Q: What surface of the target, a tetratricopeptide repeat protein from Enterobacteriaceae, does this 79-residue minibinder cover?

The target sequence: MRVFYGMLGVFVFLSCTLSVRASDDYYTNLKKDANSGNALAQYKLGAMYLVVSGDYKKAFYWTNKSAIQGNSDAQNNLGLLYYYEQGVDKNIKKAGYWWGKAADAGNASAQNDLAMLYKNGLLKDARCDKIMDLLNSSAQKDFELAYLNIGNLYSTGGVLIGICTRR

The starting binder: MTVDELLEMAKEKKDEAAQIAARIIQFIKRRLANGKNGERYKIALEYLSSFLEGYSDKKPEDRSEYLANLLFYILDEEA

Predicted structure:
């Protein structure tokens, strides 16, 4: 979808939004807010280190601080950091713990990833109804990977409960 | 162009800036899937498409700053 420049161009030209936000001022203020304990700023700073800088140690540091304060996006990212060993030693149990927190808050990516940890036997006490509850909740938010994972359970010759356990 | 097609285009270019763009596209994809639904995500994807199509016209240092600003642009759309 193309952005039309007619009417939007009048305000965007006057505001210069993207070029003005490149400044050290934005980054300086974000660091100041994160250091002051702001969970959203900590999440954003952690995401910046993860996505742009590739500094996984700093990504873990800030993401962890934000996740502890209950930011569900940070909790999802923290699960990813533990699962992929980014800035921290790999730890599937901690990945499952933080994805569990994010999943309870309705994070669809975390719901799907947690379900896959259970399905693959990486967490204890897996039950097919739990796996399907997570995947259905994730699919309800239109998470496309969840639709694929539900379909794969069906196509592997299995009914939901019996297939997860072959029963 | 779909998000998945744009992601593939970014991955094929192989230099550092294109790889940052790919990570931003992946990040947007995950946030959209998590129920974030904002005009800024659509605008950022259009800017990323233009960035990848006009790739040779930008200096290397300008590329990294441009991409960082795109990430902050979408992060400021917090609900």
């Amino acid at each position: 979808m193309r952005v039309f420049y007619g009417m939007l161009g009048v305000f965007v030209f006057l505001s210069c939004t993207l070029s003005v936000r490149a400044s050290d001022d934005y980054y300086t203020n974000l660091k100041k807010d994160a250091n002051s304990g702001n969970a959203l700023a900590q999440y954003k700073l952690g995401a910046m280190y993860l996505v742009v800088s590739g500094d996984y140690k700093k990504a873990f540091y800030w993401t962890n601080k934000s996740a502890i304060q209950g930011n569900s996006d940070a909790q999802n990212n923290l699960g990813l950091l533990y699962y992929y060993e980014q800035g921290v030693d790999k730890n599937i149990k901690k990945a499952g713990y933080w994805w569990g927190k994010a999943a309870d808050a309705g994070n669809a990516s975390a719901q799907n990833d947690l379900a896959m940890l259970y399905k693959n036997g990486l967490l204890k006490d897996a039950r097919c109804d739990k796996i399907m509850d997570l995947l259905n909740s994730s699919a309800q938010k239109d998470f496309e990977l969840a639709y694929l994972n539900i379909g794969n359970l069906y196509s592997t010759g299995g009914v939901l409960i019996g297939i997860c356990t072959r029963r | 162009m779909t998000v998945d097609e744009l992601l593939e285009m970014a991955k094929e270019k192989k230099d550092e800036a294109a790889q940052i763009a790919a990570r931003i596209i992946q990040f947007i994809k995950r946030r959209l899937a998590n129920g974030k639904n904002g005009e800024r995500y659509k605008i950022a994807l259009e800017y990323l498409s233009s960035f990848l199509e006009g790739y040779s016209d930008k200096k290397p240092e300008d590329r990294s700053e441009y991409l960082a600003n795109l990430l902050f642009y979408i992060l400021d759309e917090e609900a």

A: It covers a mostly helical surface. Binder helices 2 and 4 meet a hydrophobic patch formed by target Ala47, Met48, Val51 and Val52, with polar contacts to target Lys44, Asp73 and Asp113. All structures and effects on binding here are computed predictions rather than measurements. Each mutant is built on and compared with the baseline, the best design so far.

Q: Is binding impaired by R23M+L71W?

A: Yes, it is predicted to be impaired. Binder Arg23 hydrogen-bonds to the backbone of target Val51, while binder Leu71 rests against target Met48, Val51 and Val52. The mutant cannot be placed reliably, so neither substitution can be singled out.

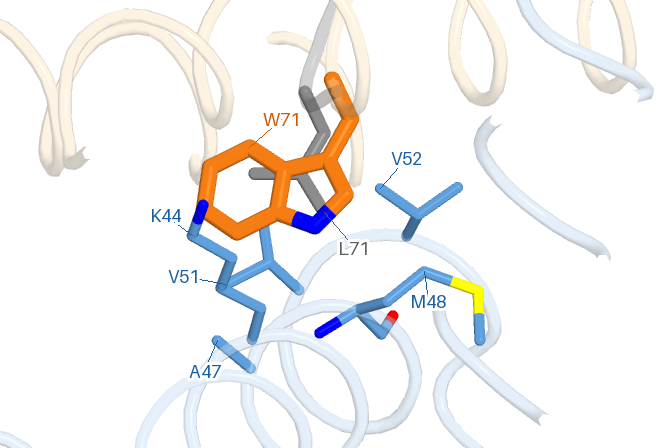
L71W beside target Met48, Val51 and Val52, with the old side chain gray, the new one orange and target residues blue. In every panel, a dashed line is a polar contact in that particular model; the text goes by what most predictions agree on, which may be fewer bonds.

Q: Would L71F alone lose grip on the target?

A: No, its predicted grip tightens, and it becomes the baseline. On helix 4, Phe71 keeps leucine's partners and adds target Ala47, suggesting that the ring covers the hydrophobic patch more fully. The binder also shifts, and its Phe27 loses contact with that same alanine.

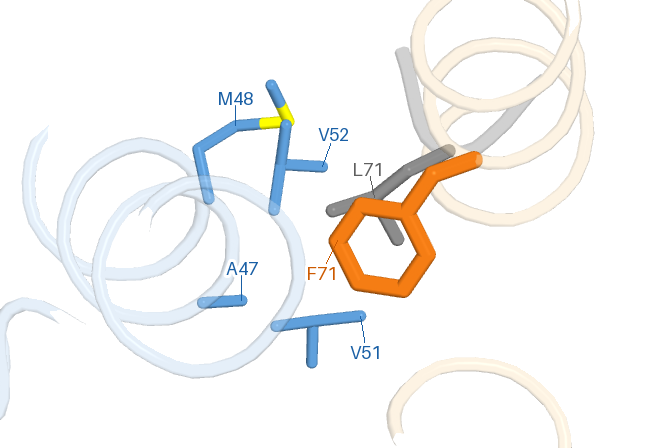
L71F with target Ala47, Met48, Val51 and Val52.

Q: Does I20L+R23T+N34W make the binder stick better?

A: No, predicted binding is far worse. On helix 2 of the baseline, Ile20 grazes the target's valine pair, Arg23 bonds to its backbone, and Asn34 lies against target Ser109. Threonine probably lacks arginine's reach, but with no dependable arrangement for the mutant, the cause stays open.

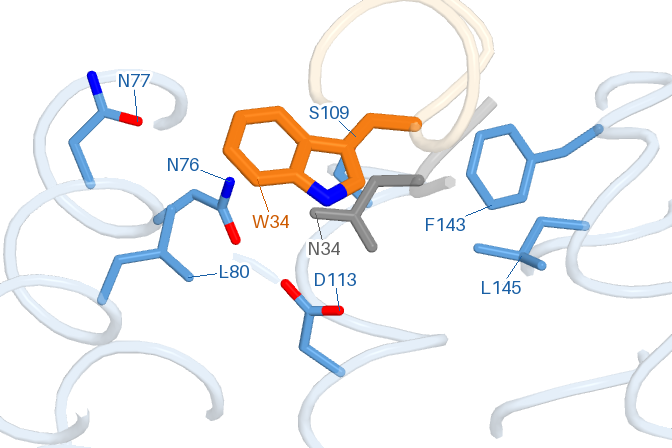
N34W with target Leu80, Ser109 and Phe143.

Q: What's the binding verdict on R23Y+L75F+E78P?

A: Unfavorable: much weaker predicted binding. Besides Arg23, the binder gives up Leu75, which touches target Lys44, and Glu78, which touches target Tyr43. Proline might disturb the end of helix 4, though the mutant's placement is too uncertain to tell.

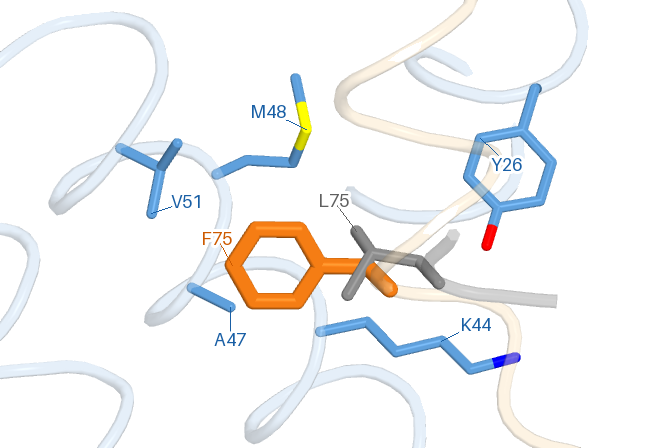
L75F laid onto the earlier design's pose, with target Lys44, Ala47 and Met48.

Q: Is binding impaired by R31P?

A: No, it is predicted to be preserved, and the baseline stays. Binder Arg31 loses its salt bridge to target Asp73, and proline finds no lasting partner. The binder shifts, bringing its Phe27 and Leu75 against target Ala47, which may offset the loss.

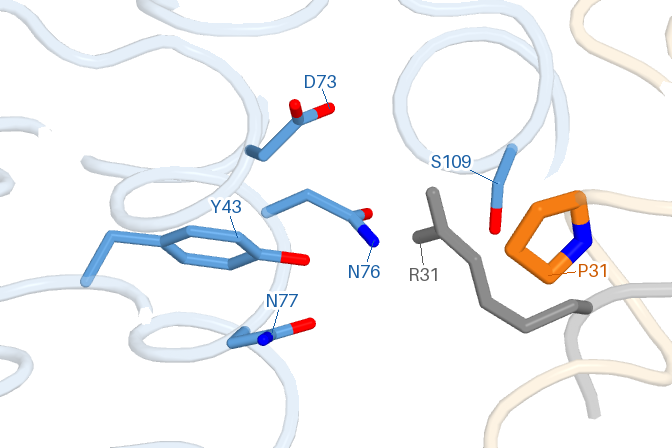
R31P with target Tyr43 and Asp73.

Q: If E65D+L75F were made, would it lose grip?

A: Yes, its grip is expected to loosen. Binder Glu65 only brushes the target, and aspartate makes no consistent contact. Binder Phe75 keeps target Lys44 and adds Tyr43 and Ala47, but the binder moves and its Asn69 leaves target Ser19. The extra packing brings no net benefit, and the contacts do not clearly say why.

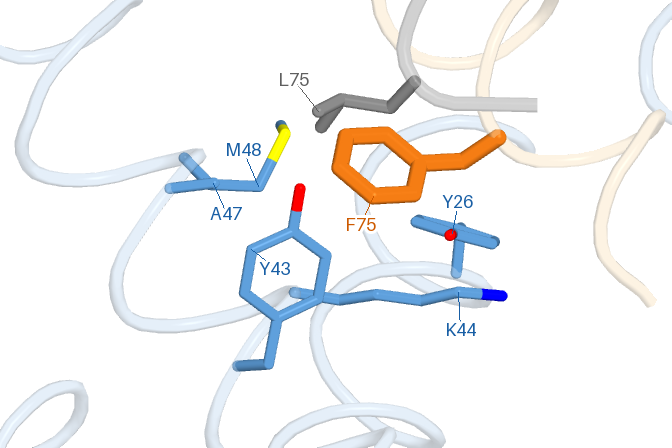
L75F with target Tyr43, Lys44 and Ala47.

Q: Does F27W+N34A help the binder stick?

A: Yes, it improves predicted binding, and both substitutions carry forward. Where binder Phe27 touches only target Val51, Trp27 also reaches target Tyr43, Ala47 and Asn77 as the binder repositions. Binder Ala34 merely skims target Ser109, where asparagine sits closer. The broad indole ring plausibly drives the gain, but neither change is tested alone.

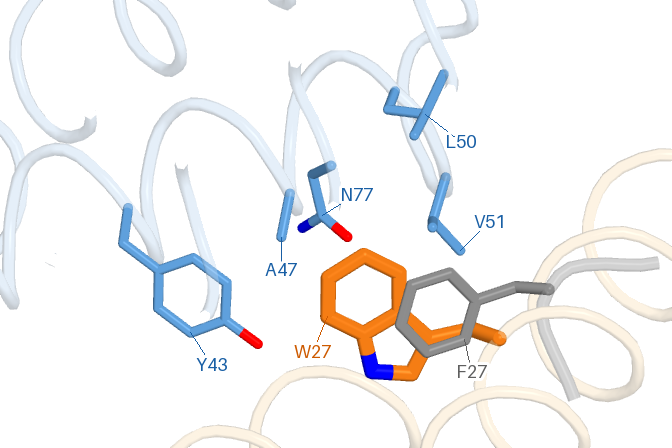
F27W with target Tyr43, Ala47, Val51 and Asn77.

Q: What's the verdict on A68T?

A: Indifferent: no real predicted change, so alanine stays. On helix 4, threonine turns a glancing contact with target Val52 into closer packing, apparently without adding much.

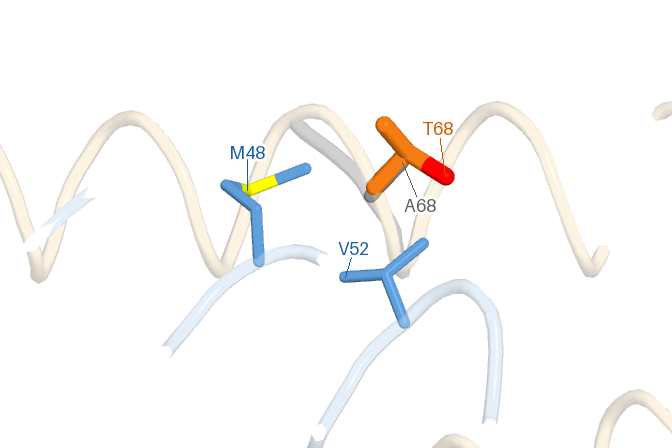
A68T with target Met48 and Val52.

Q: Is binding impaired by L70M+L75D?

A: Yes, severely, in the prediction. Binder Leu75 nestles against target Lys44, Ala47 and Met48, whereas Asp75 only grazes target Tyr43. Binder Trp27 also loses its packing with target Tyr43 and Ala47. Binder position 70 hardly engages the target either way, so a short, charged side chain at the nonpolar Leu75 site is the likelier cause.

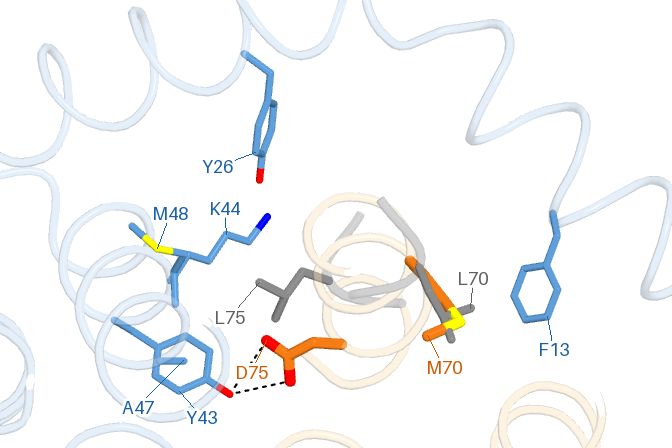
L75D and L70M with target Phe13, Tyr43, Lys44, Ala47 and Met48.

Q: Would K36E+L75N lose grip on the target?

A: Yes, its modelled grip loosens greatly. Reversing the charge of Lys36, in a binder loop, removes a salt bridge to target Asp73. Binder Asn75 retains only target Met48 among leucine's partners. Both may matter, though the result fits a preference for leucine's hydrophobic packing.

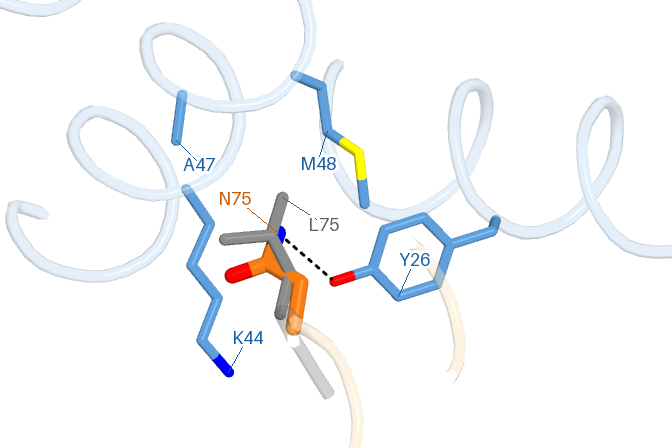
L75N with target Lys44, Ala47 and Met48.

Q: Does R23Q+R30K make the binder stick better?

A: No, it makes predicted binding far worse. Binder Arg23 hydrogen-bonds to the backbone of target Leu50, Val51 and Val52; glutamine still touches Val51 but loses those bonds. Binder Arg30 leans on target Leu80, while lysine holds no stable contact. Arginine's long reach and flat, hydrogen-donating tip may matter at either site.

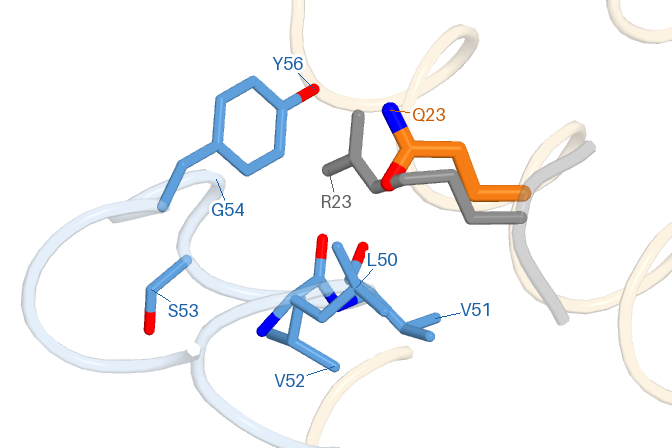
R23Q with target Leu50, Val51 and Val52.

Q: What's the binding verdict on A33D+F72I?

A: Favorable: stronger predicted binding, making this the baseline. Binder Ile72 meets target Ser23, Tyr26 and Met48, just as phenylalanine does. Binder position 33 trades packing against target Phe143 for a faint touch on Asn112, and binder Arg31 loses its salt bridge. These contacts do not explain the gain.

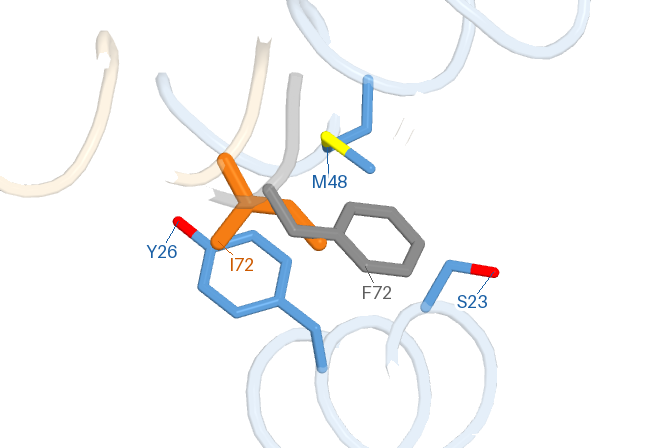
F72I with target Ser23, Tyr26 and Met48.

Q: Is binding impaired by I20F+R23K?

A: Yes, it is predicted to be badly impaired. Binder Lys23 keeps arginine's bonds to the target backbone, and binder Phe20 adds target Val51 to isoleucine's contact with Val52. However, binder Ile24 loses target Val51, and binder Trp27 loses target Asn77. The bulky ring may crowd its neighbors, or lysine may be a poorer substitute than it looks.

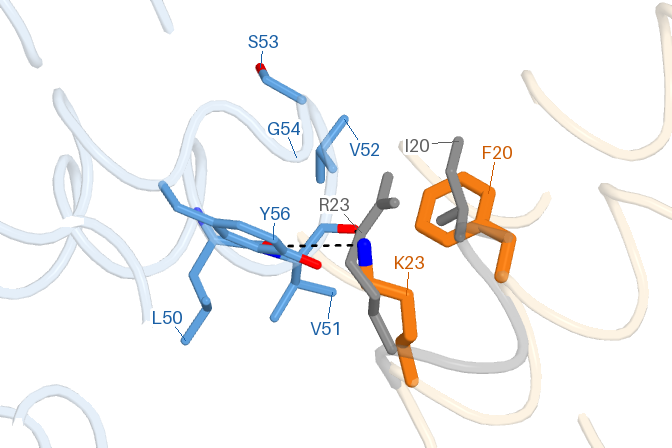
R23K and I20F with target Leu50, Val51 and Val52.

Q: If A79N were made, would it lose grip?

A: No, its predicted grip stays about the same, and it is not adopted. The binder's last residue swaps a slight touch on target Leu40 for a hydrogen bond to target Lys44. A bond at a mobile chain end may be worth little.

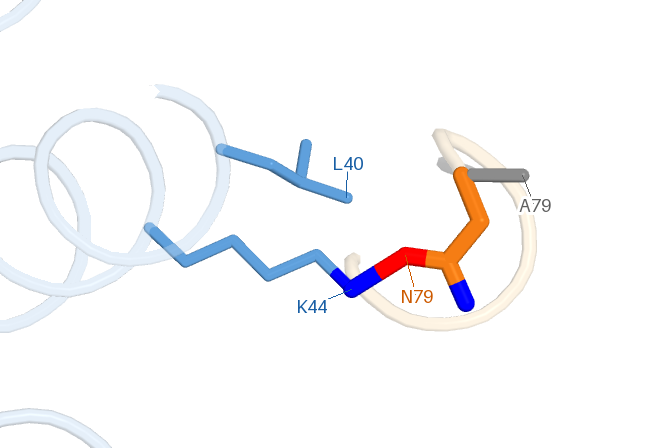
A79N with target Leu40 and Lys44.

Q: Does D33S+F71K make it stick better?

A: No, predicted binding is much worse, with no trustworthy bound arrangement. Binder Asp33 scarcely reaches target Asn112, whereas binder Phe71 covers the hydrophobic patch. The cost of burying a charged lysine there is the more plausible explanation.

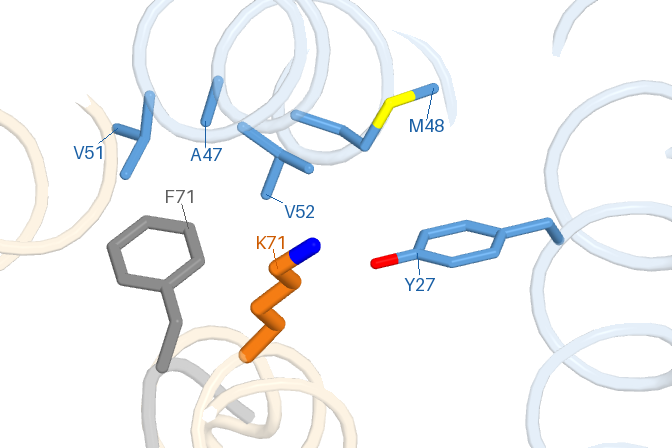
F71K with target Ala47, Met48, Val51 and Val52.

Q: What's the verdict on E65G+A79N?

A: Unfavorable: weaker predicted binding. Binder Glu65 lies against target Val20 and hydrogen-bonds to target Ser23, while glycine only brushes Val20. Binder Asn79 again bonds to target Lys44. Since A79N alone is neutral, glycine is probably responsible, through lost contacts or a floppier helix 4.

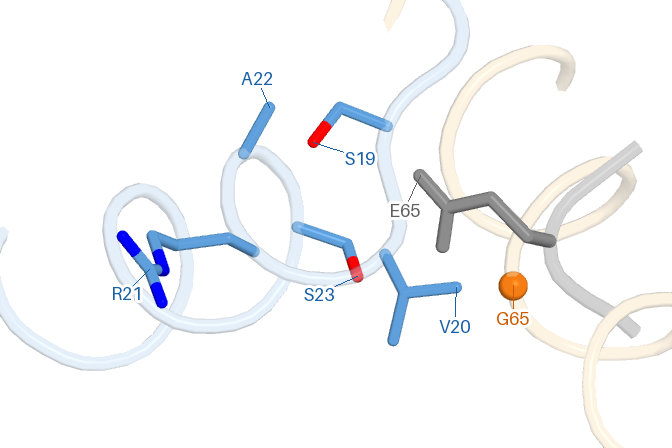
E65G with target Val20 and Ser23.

Q: Is binding impaired by I20Q+A68S+D76N?

A: Yes, the prediction has it impaired. Binder Gln20 keeps isoleucine's contact with target Val52, and binder Asn76 turns faint contacts with target Tyr26 and Lys44 into hydrogen bonds. But binder Ser68 eases away from target Val52, and binder Trp27 loses target Asn77. The new bonds may not repay the added polarity beside the valine.

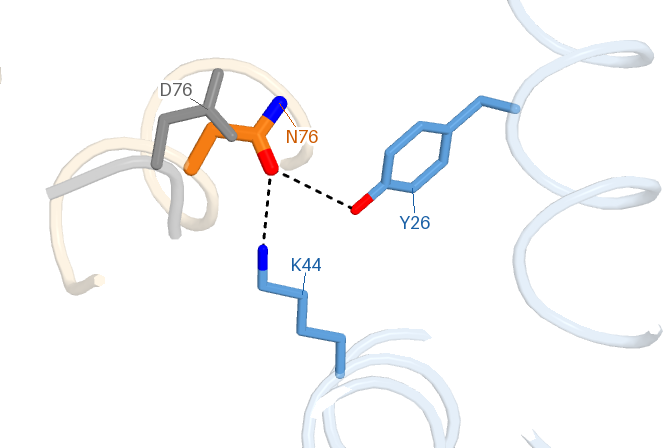
D76N with target Tyr26 and Lys44.

Q: Would R31K+Y47K+N69Q lose grip on the target?

A: No, its predicted grip tightens, and all three are kept. Binder Lys31 loses arginine's hydrogen bond to target Tyr43, and binder Gln69, like asparagine, just skims target Ala22. Binder position 47, on helix 3, has no persistent target contact before or after, and binder Lys36 loses its salt bridge. Nothing in these contacts accounts for the improvement.

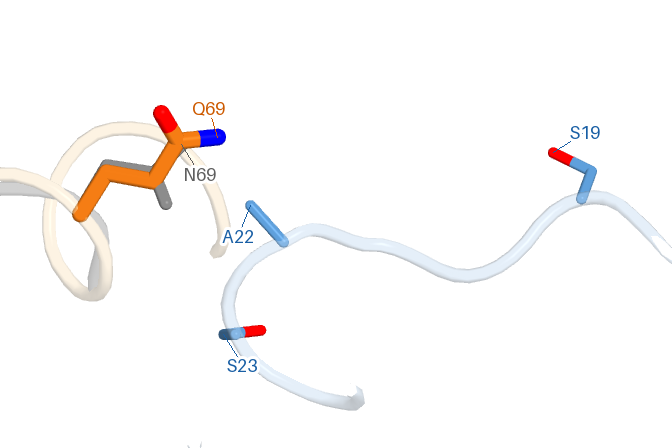
N69Q with target Ser19, Ala22 and Ser23.

Q: Which design comes out best overall?

A: The one carrying F27W+R31K+A33D+N34A+Y47K+N69Q+L71F+F72I. It is predicted to bind far better than the start, with a confidently modelled interface.

Its sequence: MTVDELLEMAKEKKDEAAQIAARIIQWIKRKLDAGKNGERYKIALEKLSSFLEGYSDKKPEDRSEYLAQLFIYILDEEA

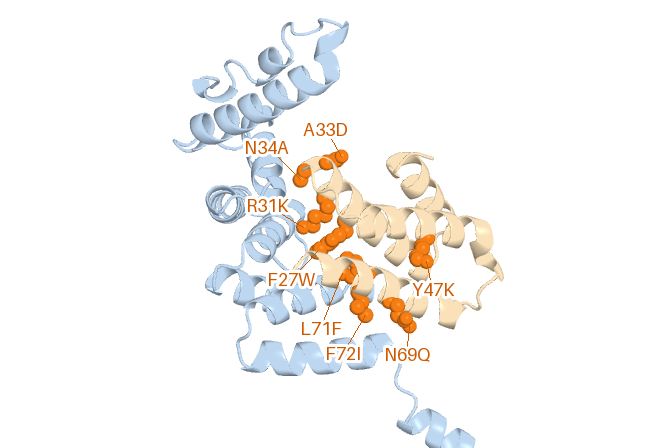
The whole final complex, with the target pale blue, the binder pale orange and side chains that differ from the start as orange spheres.

Q: What does this target want from a binder?

A: The predictions favor well-fitted hydrophobic cover over target Ala47, Met48, Val51 and Val52. Binder Phe71 supplies it, and is the only gain traced to a single substitution. Around it sit binder Trp27, Ile72 and Leu75, supported by Ile20, Ile24 and a small residue at 68.

At the polar edges, they favor keeping binder Arg23 against the backbone of target Leu50 and Val51, binder Arg30 by target Leu80 and Asp113, and binder Glu65 by target Ser23. Every mutant replacing Arg23 or Leu75 fares worse, although each carries other changes. Salt bridges to target Asp73 appear dispensable, and extra hydrogen bonds to target Lys44 bring no evident gain.

With the same caution about combined substitutions, the predictions argue against lysine or tryptophan at binder position 71, a polar or bulkier side chain at 75, shortening Glu65, and replacing Arg23.